The starting design is a 69-residue, three-helix minibinder that lays its first helix against a PadR family transcriptional regulator. All structures and effects on binding here are a model's presumably reasonable estimates, not measurements.

Target sequence: MLKHGILGLLNYGDMTGYEIRETFQNSLNFFWTAQSSQIYRELRTLEKSGWITMTTIKQKGKPSKNICHLTDSGKTEFLRWLKEENTHIEARFPILMRVFFLENQKPQENIEFFQQLATDCQQIMDSFASANDNINFYEKKYNLSKQSLYWKMTLDFGKRSLQMYIDWANDCAKMLEENK

Starting design: MSKEQIIIGLLMMPPDSEKAKAFMRSVTRSTIENGGDPDETRDVLNANSELMSPEDAAEIRAHMKEKGL

Predicted complex (target, then binder):
């Protein structure tokens, strides 16, 4: 959840709201998308809950910045959340909702949809090509192999998910070709 | 920002990219301005000076010296 991701980041130390937003939008967005408004709204909720504190710093010629600090109660909640036994696999797939009703389009249009999906997923996969090299570079430079082990697990999931979409989309296009 | 937070922020960025350099400039200035641990700040700057242009690194080191870091 977004709130627990924010608490987890702040467990490593203080961050500004800007730094939290940049981390989610440029680095963690491969598994958790969040709009800027959602992030800042969540920060206010976390402060209201007493899980973080926010210190406002005035900036000359710039908007004020808010330094976020994890409180003891916020750390307790983060650790409680990590121990939650309730694990669920995501069960909402907007793409499957669309595919479920594709008999309402011409078969050739559906073939082109799956072919385009596989192409788009391959382009995303190609843009991830350096991700493992990046994390290995930073891991070695900063000697953080203990922490990076888990970050690599999330990257591996992302790569496997893209490969699954490619394989599935190609198989669907083949099925439609064979039933023409 | 801690070492972990910096690496998490850089996770998807090639080390020599303009995006990584911009992120590190922002992190370093924020760390200096927010009065973080002086030793940790110096270690972060030294470890990441290669991600910055010489001009940007010199500007940041001059700013740190002005702040007594």
């Amino acid at each position: 959840m977004l709130k627990h991701g924010i608490l987890g980041l702040l467990n490593y130390g203080d961050m500004t709201g800007y730094e939290i937003r940049e981390t989610f939008q440029n680095s963690l967005n491969f598994f958790w998308t969040a709009q800027s408004s959602q992030i800042y709204r969540e920060l206010r909720t976390l402060e209201k809950s007493g899980w973080i504190t926010m210190t406002t710093i005035k900036q000359k010629g710039k908007p004020s910045k808010n330094i976020c600090h994890l409180t003891d109660s916020g750390k307790t909640e983060f650790l409680r959340w990590l121990k939650e036994e309730n694990t669920h696999i995501e069960a909402r797939f907007p793409i499957l909702m669309r595919v479920f009703f594709l008999e309402n389009q011409k078969p050739q249009e559906n073939i082109e949809f799956f072919q385009q999906l596989a192409t788009d997923c391959q382009q995303i996969m190609d843009s991830f090509a350096s991700a493992n090299d990046n994390i290995n570079f930073y891991e070695k430079k900063y000697n953080l192999s203990k922490q990076s082990l888990y970050w690599k697990m999330t990257l591996d999931f992302g790569k496997r998910s893209l490969q699954m979409y490619i394989d599935w989309a190609n198989d669907c296009a083949k099925m439609l070709e064979e039933n023409k | 920002m801690s070492k972990e937070q910096i690496i998490i922020g850089l996770l998807m960025m090639p080390p020599d990219s303009e995006k990584a350099k911009a992120f590190m400039r922002s992190v370093t200035r924020s760390t200096i301005e927010n009065g973080g641990d002086p030793d940790e700040t110096r270690d972060v700057l030294n470890a990441n000076s290669e991600l910055m242009s010489p001009e940007d690194a010199a500007e940041i080191r001059a700013h740190m010296k002005e702040k007594g870091l």

Along helix 1 and the following loop, binder Ile7, Ile8, Leu11 and Met12 cover a largely hydrophobic surface that includes target Tyr12, Phe30, Ile135, Tyr138 and Trp151. Helix 2 makes polar contacts with target Glu19 and Lys65, while helix 3 meets target Lys141 and Tyr142.

Trial 1 changes binder Met12 to Asn and Glu33 to Gln. The methionine rests against target Ser27, Phe30, Phe128 and Ala131, and the glutamate, in helix 2, forms a salt bridge with target Lys65. In short, predicted binding is far worse. The variant cannot be placed reliably, plausibly because it gives up both hydrophobic packing and a charge pair, and the starting design is retained.

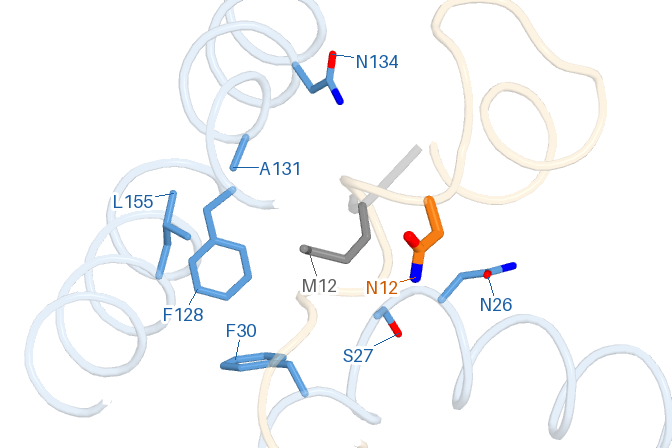
Met12 to Asn, with the old side chain in gray, the new one in orange, and target residues including Phe30 and Phe128 in blue. Here and below, any dashes link polar atoms that lie close in one sampled model; the text follows the consensus of the predictions, so the two can differ.

Trial 2 changes Ala20 to Glu in helix 2 and Ala47 to Ile in helix 3. The first alanine grazes target Tyr138, and the second contacts target Tyr142. Modelled engagement of the target is essentially unchanged, and neither mutation is kept. Glu20 finds no steady partner, whereas Ile47 reaches target Phe137, Tyr138, Lys141 and Tyr142. Packing lost elsewhere may offset this wider contact.

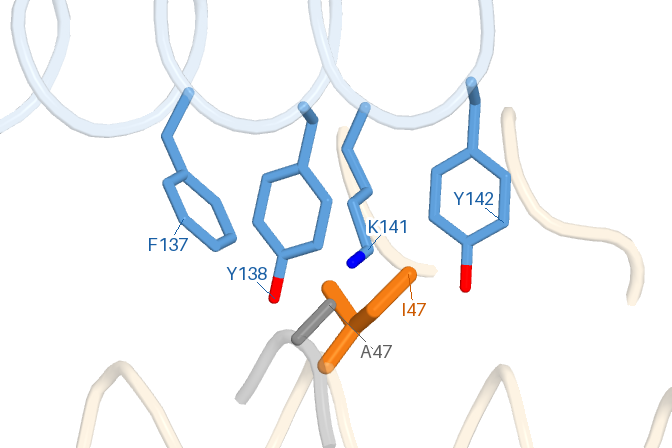
Ala47 to Ile near target Phe137, Tyr138, Lys141 and Tyr142, with the old binder superimposed on the new pose.

Trial 3 changes Ile8 to Leu and Leu11 to Val in helix 1. Ile8 lies against target Leu9, Tyr12, Leu28 and Trp151, and Leu11 against target Ile135. Predicted affinity comes out about even with the best design so far, which stays. Leu8 still meets target Tyr12 and Trp151, and Val11 still meets target Ile135, suggesting that similar aliphatic side chains can serve here.

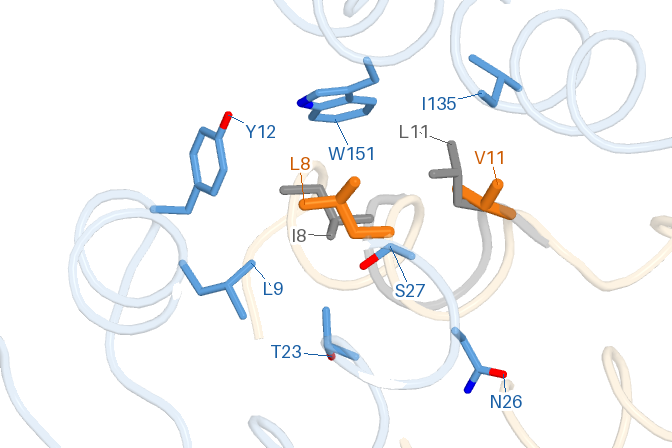
Ile8 to Leu and Leu11 to Val beside target Tyr12, Ser27, Ile135 and Trp151.

Trial 4 changes Glu4 to Lys and Gln5 to Pro. Both original residues contact target Tyr12, with the glutamate hydrogen-bonded to target Gln147 and the glutamine to the backbone of target Leu9 and Gly13. The variant shows poorer predicted binding and is discarded. Its position is uncertain, but proline cannot reproduce the glutamine's hydrogen bonds and may disturb helix 1.

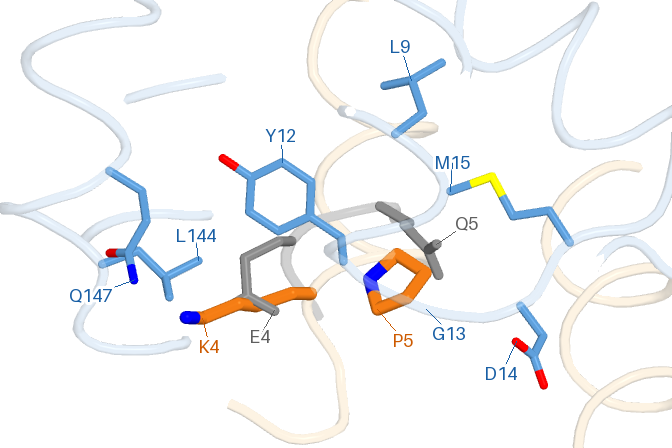
Gln5 to Pro and Glu4 to Lys near target Leu9, Tyr12, Gly13 and Gln147.

Trial 5 changes Gln5 to Ile and Met12 to Leu, replacing the amide that bonds to the target backbone and the side chain beside target Phe30 and Phe128. Relative to the best design so far, the computed binding outcome is a loss, and the pair is dropped. No dependable pose emerges. Isoleucine lacks side-chain hydrogen bonds, and branched leucine may fit less readily than flexible methionine.

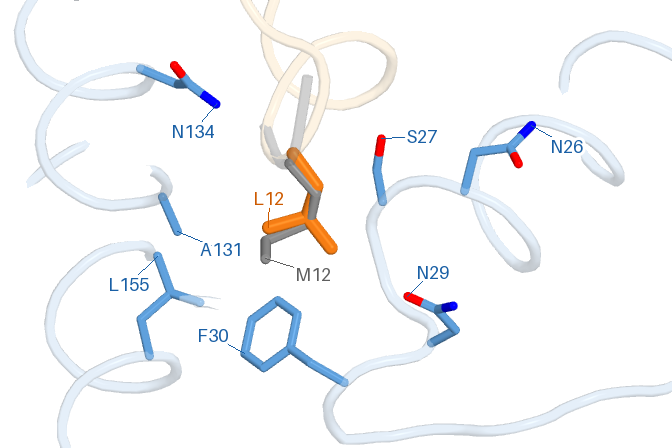
Met12 to Leu beside target Ser27, Phe30 and Ala131.

Trial 6 changes Lys3 to Arg in helix 1 and Asn34 to Leu in helix 2. The lysine leans on target Tyr142, while the asparagine only brushes target Ile57, Lys65 and Ile67. In brief, no real change in binding is expected, and neither is adopted. Arg3 preserves the tyrosine contact, and Leu34 settles against both target isoleucines, apparently to little benefit.

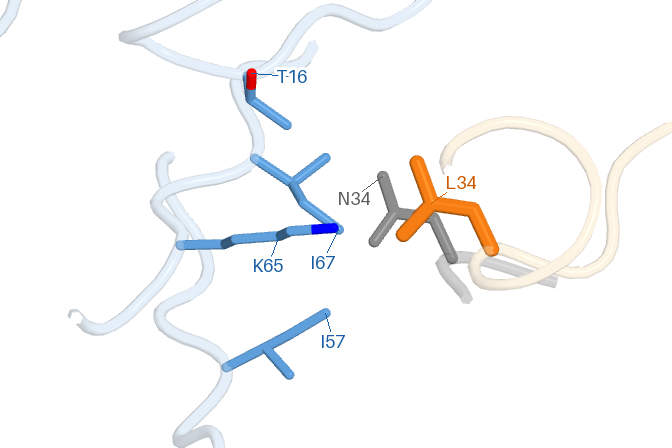
Asn34 to Leu near target Ile57, Lys65 and Ile67.

Trial 7 changes Lys3 to Val and Met13 to Ser. Lys3 touches target Tyr142, while loop residue Met13 lies against target Asn26 and bonds through its backbone to target Asn134 and Tyr138. The predicted result for target engagement is a loss, so both are set aside. The binder's placement is unresolved, though the shorter side chains may fail to reach their partners.

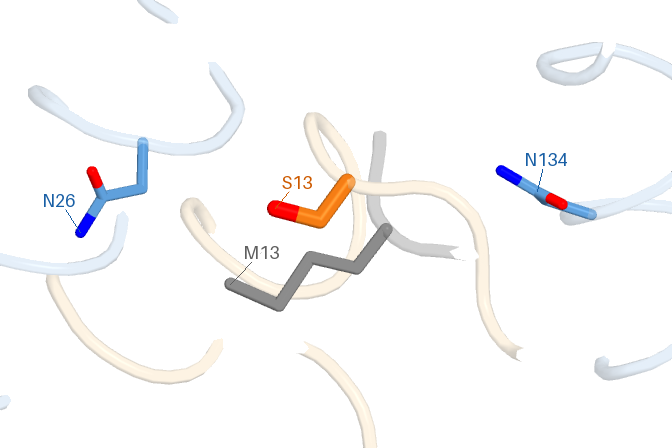
Met13 to Ser near target Asn26 and Asn134, with the variant superimposed on the earlier design's pose.

Trial 8 changes Met12 to His and Ala47 to Gln. The methionine occupies the patch around target Phe30, and the alanine meets target Tyr142. Modelled affinity falls behind that of the best design so far, which is retained. There is no trustworthy pose to inspect, but histidine, like asparagine and leucine, may match this patch less well than a long, flexible, nonpolar chain.

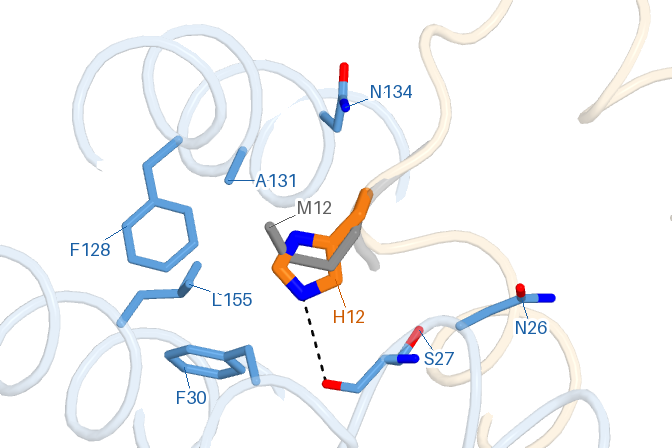
Met12 to His beside target Phe30, Phe128 and Ala131.

Trial 9 changes Glu4 to Leu and Ile7 to Trp. Both original residues contact target Leu144 and Trp151, and the isoleucine also meets target Tyr138 and Tyr142. The variant shows weaker computed binding and is not kept. It has no well-defined placement; a bulky indole may crowd the aromatic rings around binder position 7.

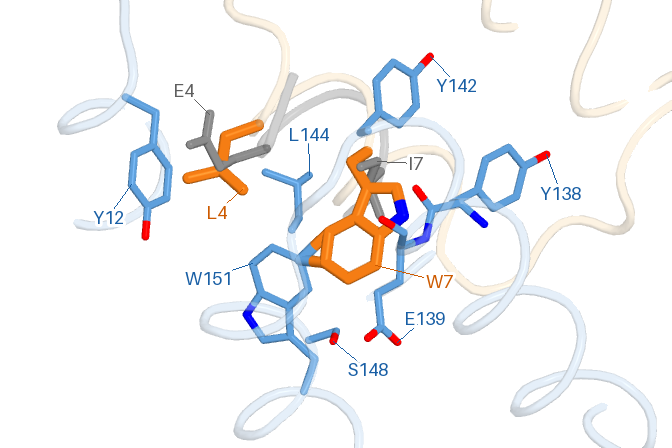
Ile7 to Trp and Glu4 to Leu among target Tyr12, Tyr138, Tyr142, Leu144 and Trp151.

Trial 10 changes Gln5 to Val and Ala20 to Asp. Gln5 bonds to the backbone of target Leu9 and Gly13, whereas Ala20 scarcely reaches target Tyr138. Against the best design so far, the predicted binding outcome is a large loss, and both are rejected. No reliable complex results. Valine, like proline and isoleucine, cannot supply those bonds, and aspartate may also destabilize helix 2.

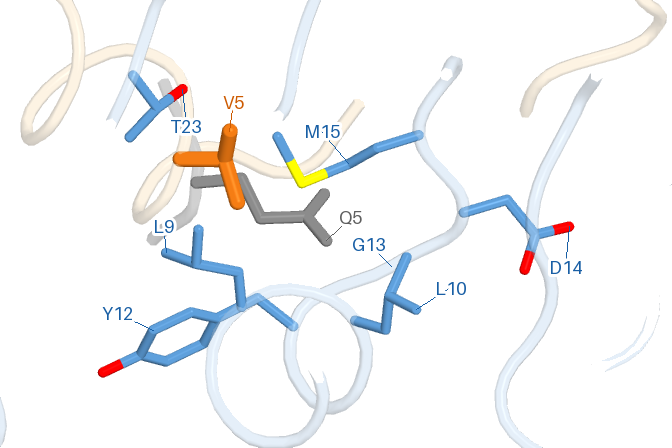
Gln5 to Val near target Leu9, Tyr12, Gly13 and Met15.

Trial 11 changes Asn34 to Asp and Asn48 to Leu. Asn34 lightly touches target Lys65 and nearby isoleucines, and Asn48, in helix 3, skims target Tyr142. Put briefly, predicted binding stays about the same, and neither is carried forward. Asp34 forms a salt bridge with target Lys65, perhaps offset by the loss of one between binder Glu50 and target Lys141. Leu48 makes no lasting contact.

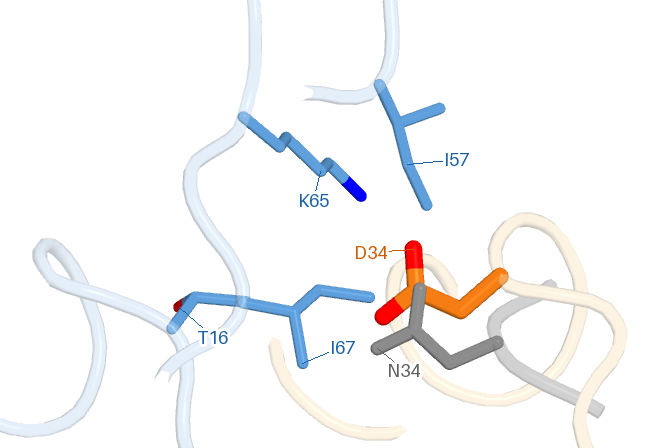
Asn34 to Asp beside target Thr16, Ile57, Lys65 and Ile67.

Trial 12 changes Gly9 to Ser in helix 1 and Leu51 to Arg in helix 3. The glycine has only marginal contact with target Thr23 and Ser27, and the leucine has no consistent partner. The effect on modelled engagement is a large improvement, making this the best design so far. Ser9 hydrogen-bonds to target Thr23, while Arg51 bonds to target Asn134 and lies against target Phe137. The backbones of binder Leu10 and Leu11 also gain bonds to that asparagine. This polar network plausibly secures both helices, although neither mutation can be credited alone.

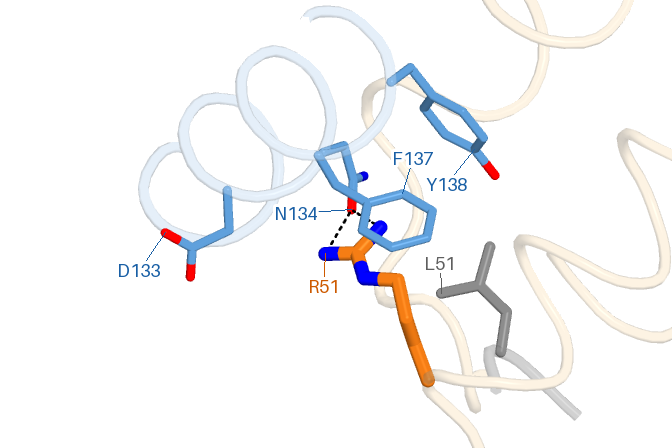
Leu51 to Arg near target Asp133, Asn134 and Phe137, with the old binder superimposed on the new pose.

Trial 13, built on this design, changes Ile7 to Met and Leu11 to Phe. Ile7 contacts target Tyr138, Tyr142 and Trp151, and Leu11 contacts target Asn134, Ile135 and Trp151. Predicted affinity comes out far behind the best design so far, and both are discarded. Met7 trades target Tyr142 for Ile135, Glu139 and Leu144, while Phe11 reaches target Phe30 but leaves Trp151. Shape may therefore matter more here than added hydrophobic bulk.

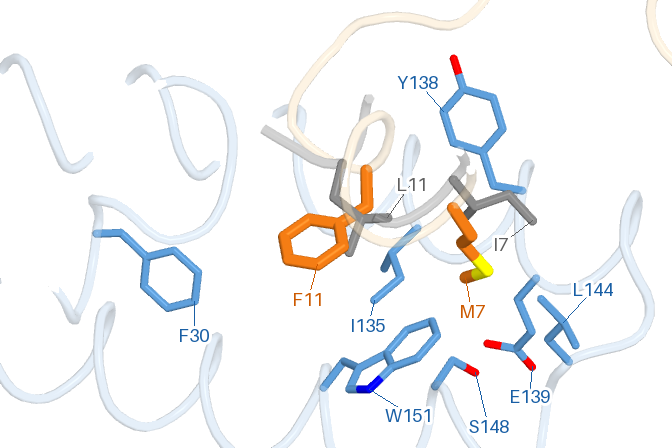
Leu11 to Phe and Ile7 to Met among target Phe30, Ile135, Tyr138 and Trp151.

Trial 14 changes Ile7 to Met and Arg51 to Lys. The isoleucine sits among the target's aromatic rings, and the arginine engages target Asn134 and Phe137. The variant shows much poorer modelled binding and is dropped. Met7 shifts its contacts as before, while Lys51 loses the hydrogen bond and only grazes target Phe137. The shared methionine is a suspect in both trials, but positive charge alone may also be insufficient at position 51.

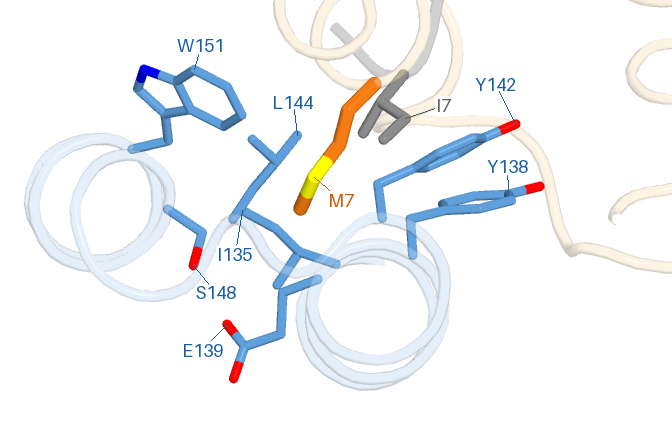
Ile7 to Met beside target Ile135, Tyr138, Tyr142 and Trp151.

Trial 15 changes Val44 to Trp and Asn48 to Leu in helix 3. In the current design, Val44 rests on target Tyr142 and Asn48 hydrogen-bonds to target Tyr138. Compared with the best design so far, the expected binding outcome is a loss, so neither is kept. Trp44 touches both tyrosines, and Leu48 touches target Tyr138 without bonding to it. The tryptophan may displace binder Lys3 and Ile7, which lose target Tyr142. Leu48 also removes a bond that the starting design lacked, which could explain the contrast with trial 11.

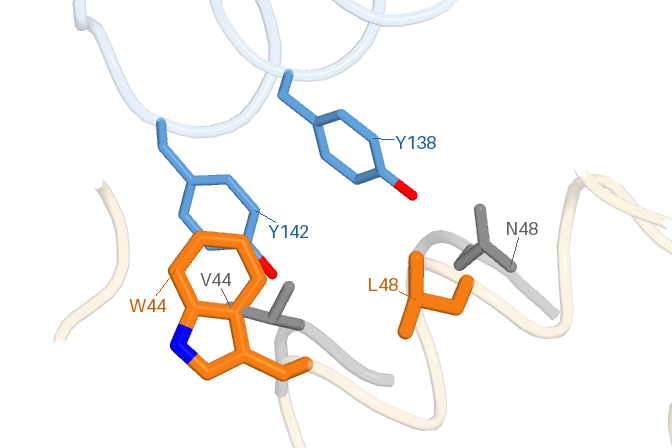
Val44 to Trp and Asn48 to Leu beside target Tyr138 and Tyr142.

Trial 16 changes Glu4 to Ile in helix 1 and Pro14 to Lys in the following loop. Glu4 now contacts only target Tyr12, and Pro14 brushes target Ser130. In short, predicted binding is better, and this becomes the best design so far. Ile4 spans target Tyr12 and Leu144, while Lys14 remains at the fringe. Added nonpolar packing is a plausible cause, though the mutations are not separated. If so, the loss with Leu4 in trial 9 may reflect the accompanying Trp7.

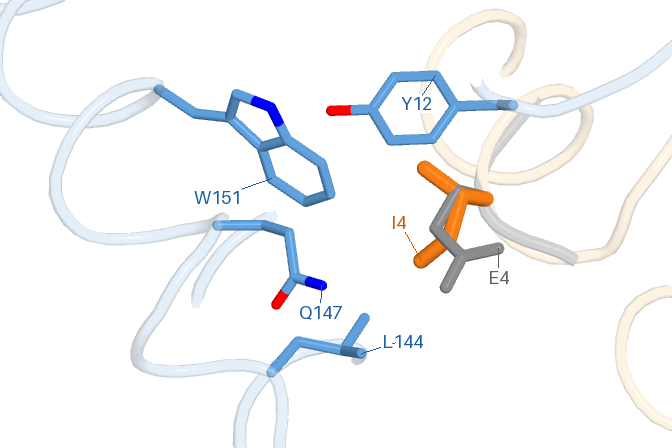
Glu4 to Ile near target Tyr12, Leu144, Gln147 and Trp151.

Trial 17 changes Ser2 to Tyr, just before helix 1, and Leu10 to Lys within it. Ser2 bonds to the backbone of target Tyr12, and the backbone of binder Leu10 bonds to target Asn134. The consequence for computed engagement is a large loss, and both are rejected. Tyr2 lies against target Tyr142 instead, Lys10 hardly reaches the target, and binder Gln5 loses its bond to target Leu9. Together these changes suggest that helix 1 is less well seated.

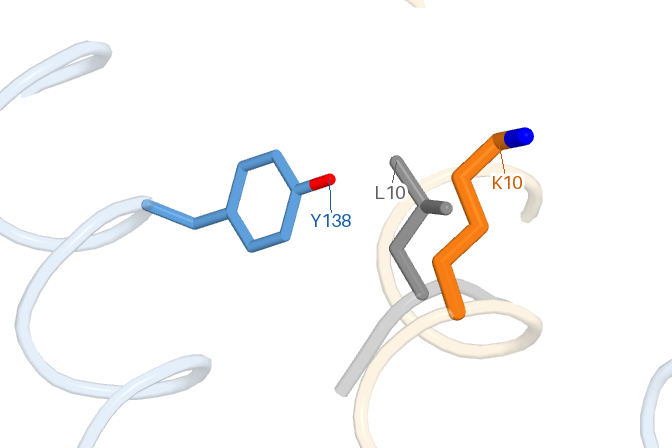
Leu10 to Lys beside target Tyr138.

The best design overall is that of trial 16, carrying Glu4 to Ile, Gly9 to Ser, Pro14 to Lys and Leu51 to Arg. It is predicted to bind far better than the starting design, with a confidently modelled interface.

Final design: MSKIQIIISLLMMKPDSEKAKAFMRSVTRSTIENGGDPDETRDVLNANSERMSPEDAAEIRAHMKEKGL

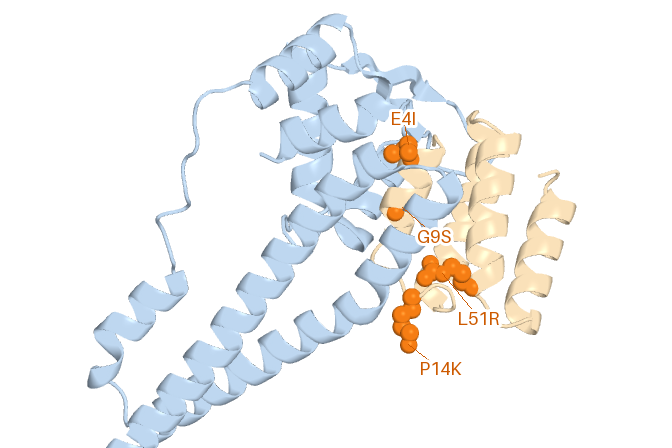
The whole final complex, with the target in pale blue, the binder in pale orange, and side chains that differ from the start as orange spheres.

For this target, the predictions favor a helix with moderately sized aliphatic side chains at binder positions 4, 7, 8 and 11, facing target Tyr12, Ile135, Tyr138, Leu144 and Trp151. They also favor retaining flexible Met12 against target Phe30 and Phe128, and Met13 beside target Asn26. Around this core, the preferred side chains make specific hydrogen bonds: Ser2 and Gln5 to the target backbone, Ser9 to target Thr23, Asn48 to target Tyr138, and Arg51 to target Asn134.

Because every trial pairs its mutations, these preferences remain inferences. With that caution, the predictions argue against replacing binder Gln5, Ile7 or Met12, putting large aromatics at positions 2, 7, 11 or 44, or using lysine at positions 10 or 51. Extra contacts at positions 34 and 47 bring no evident predicted gain, so the favored approach is to preserve the fit of the hydrophobic core and satisfy the polar groups along its edge.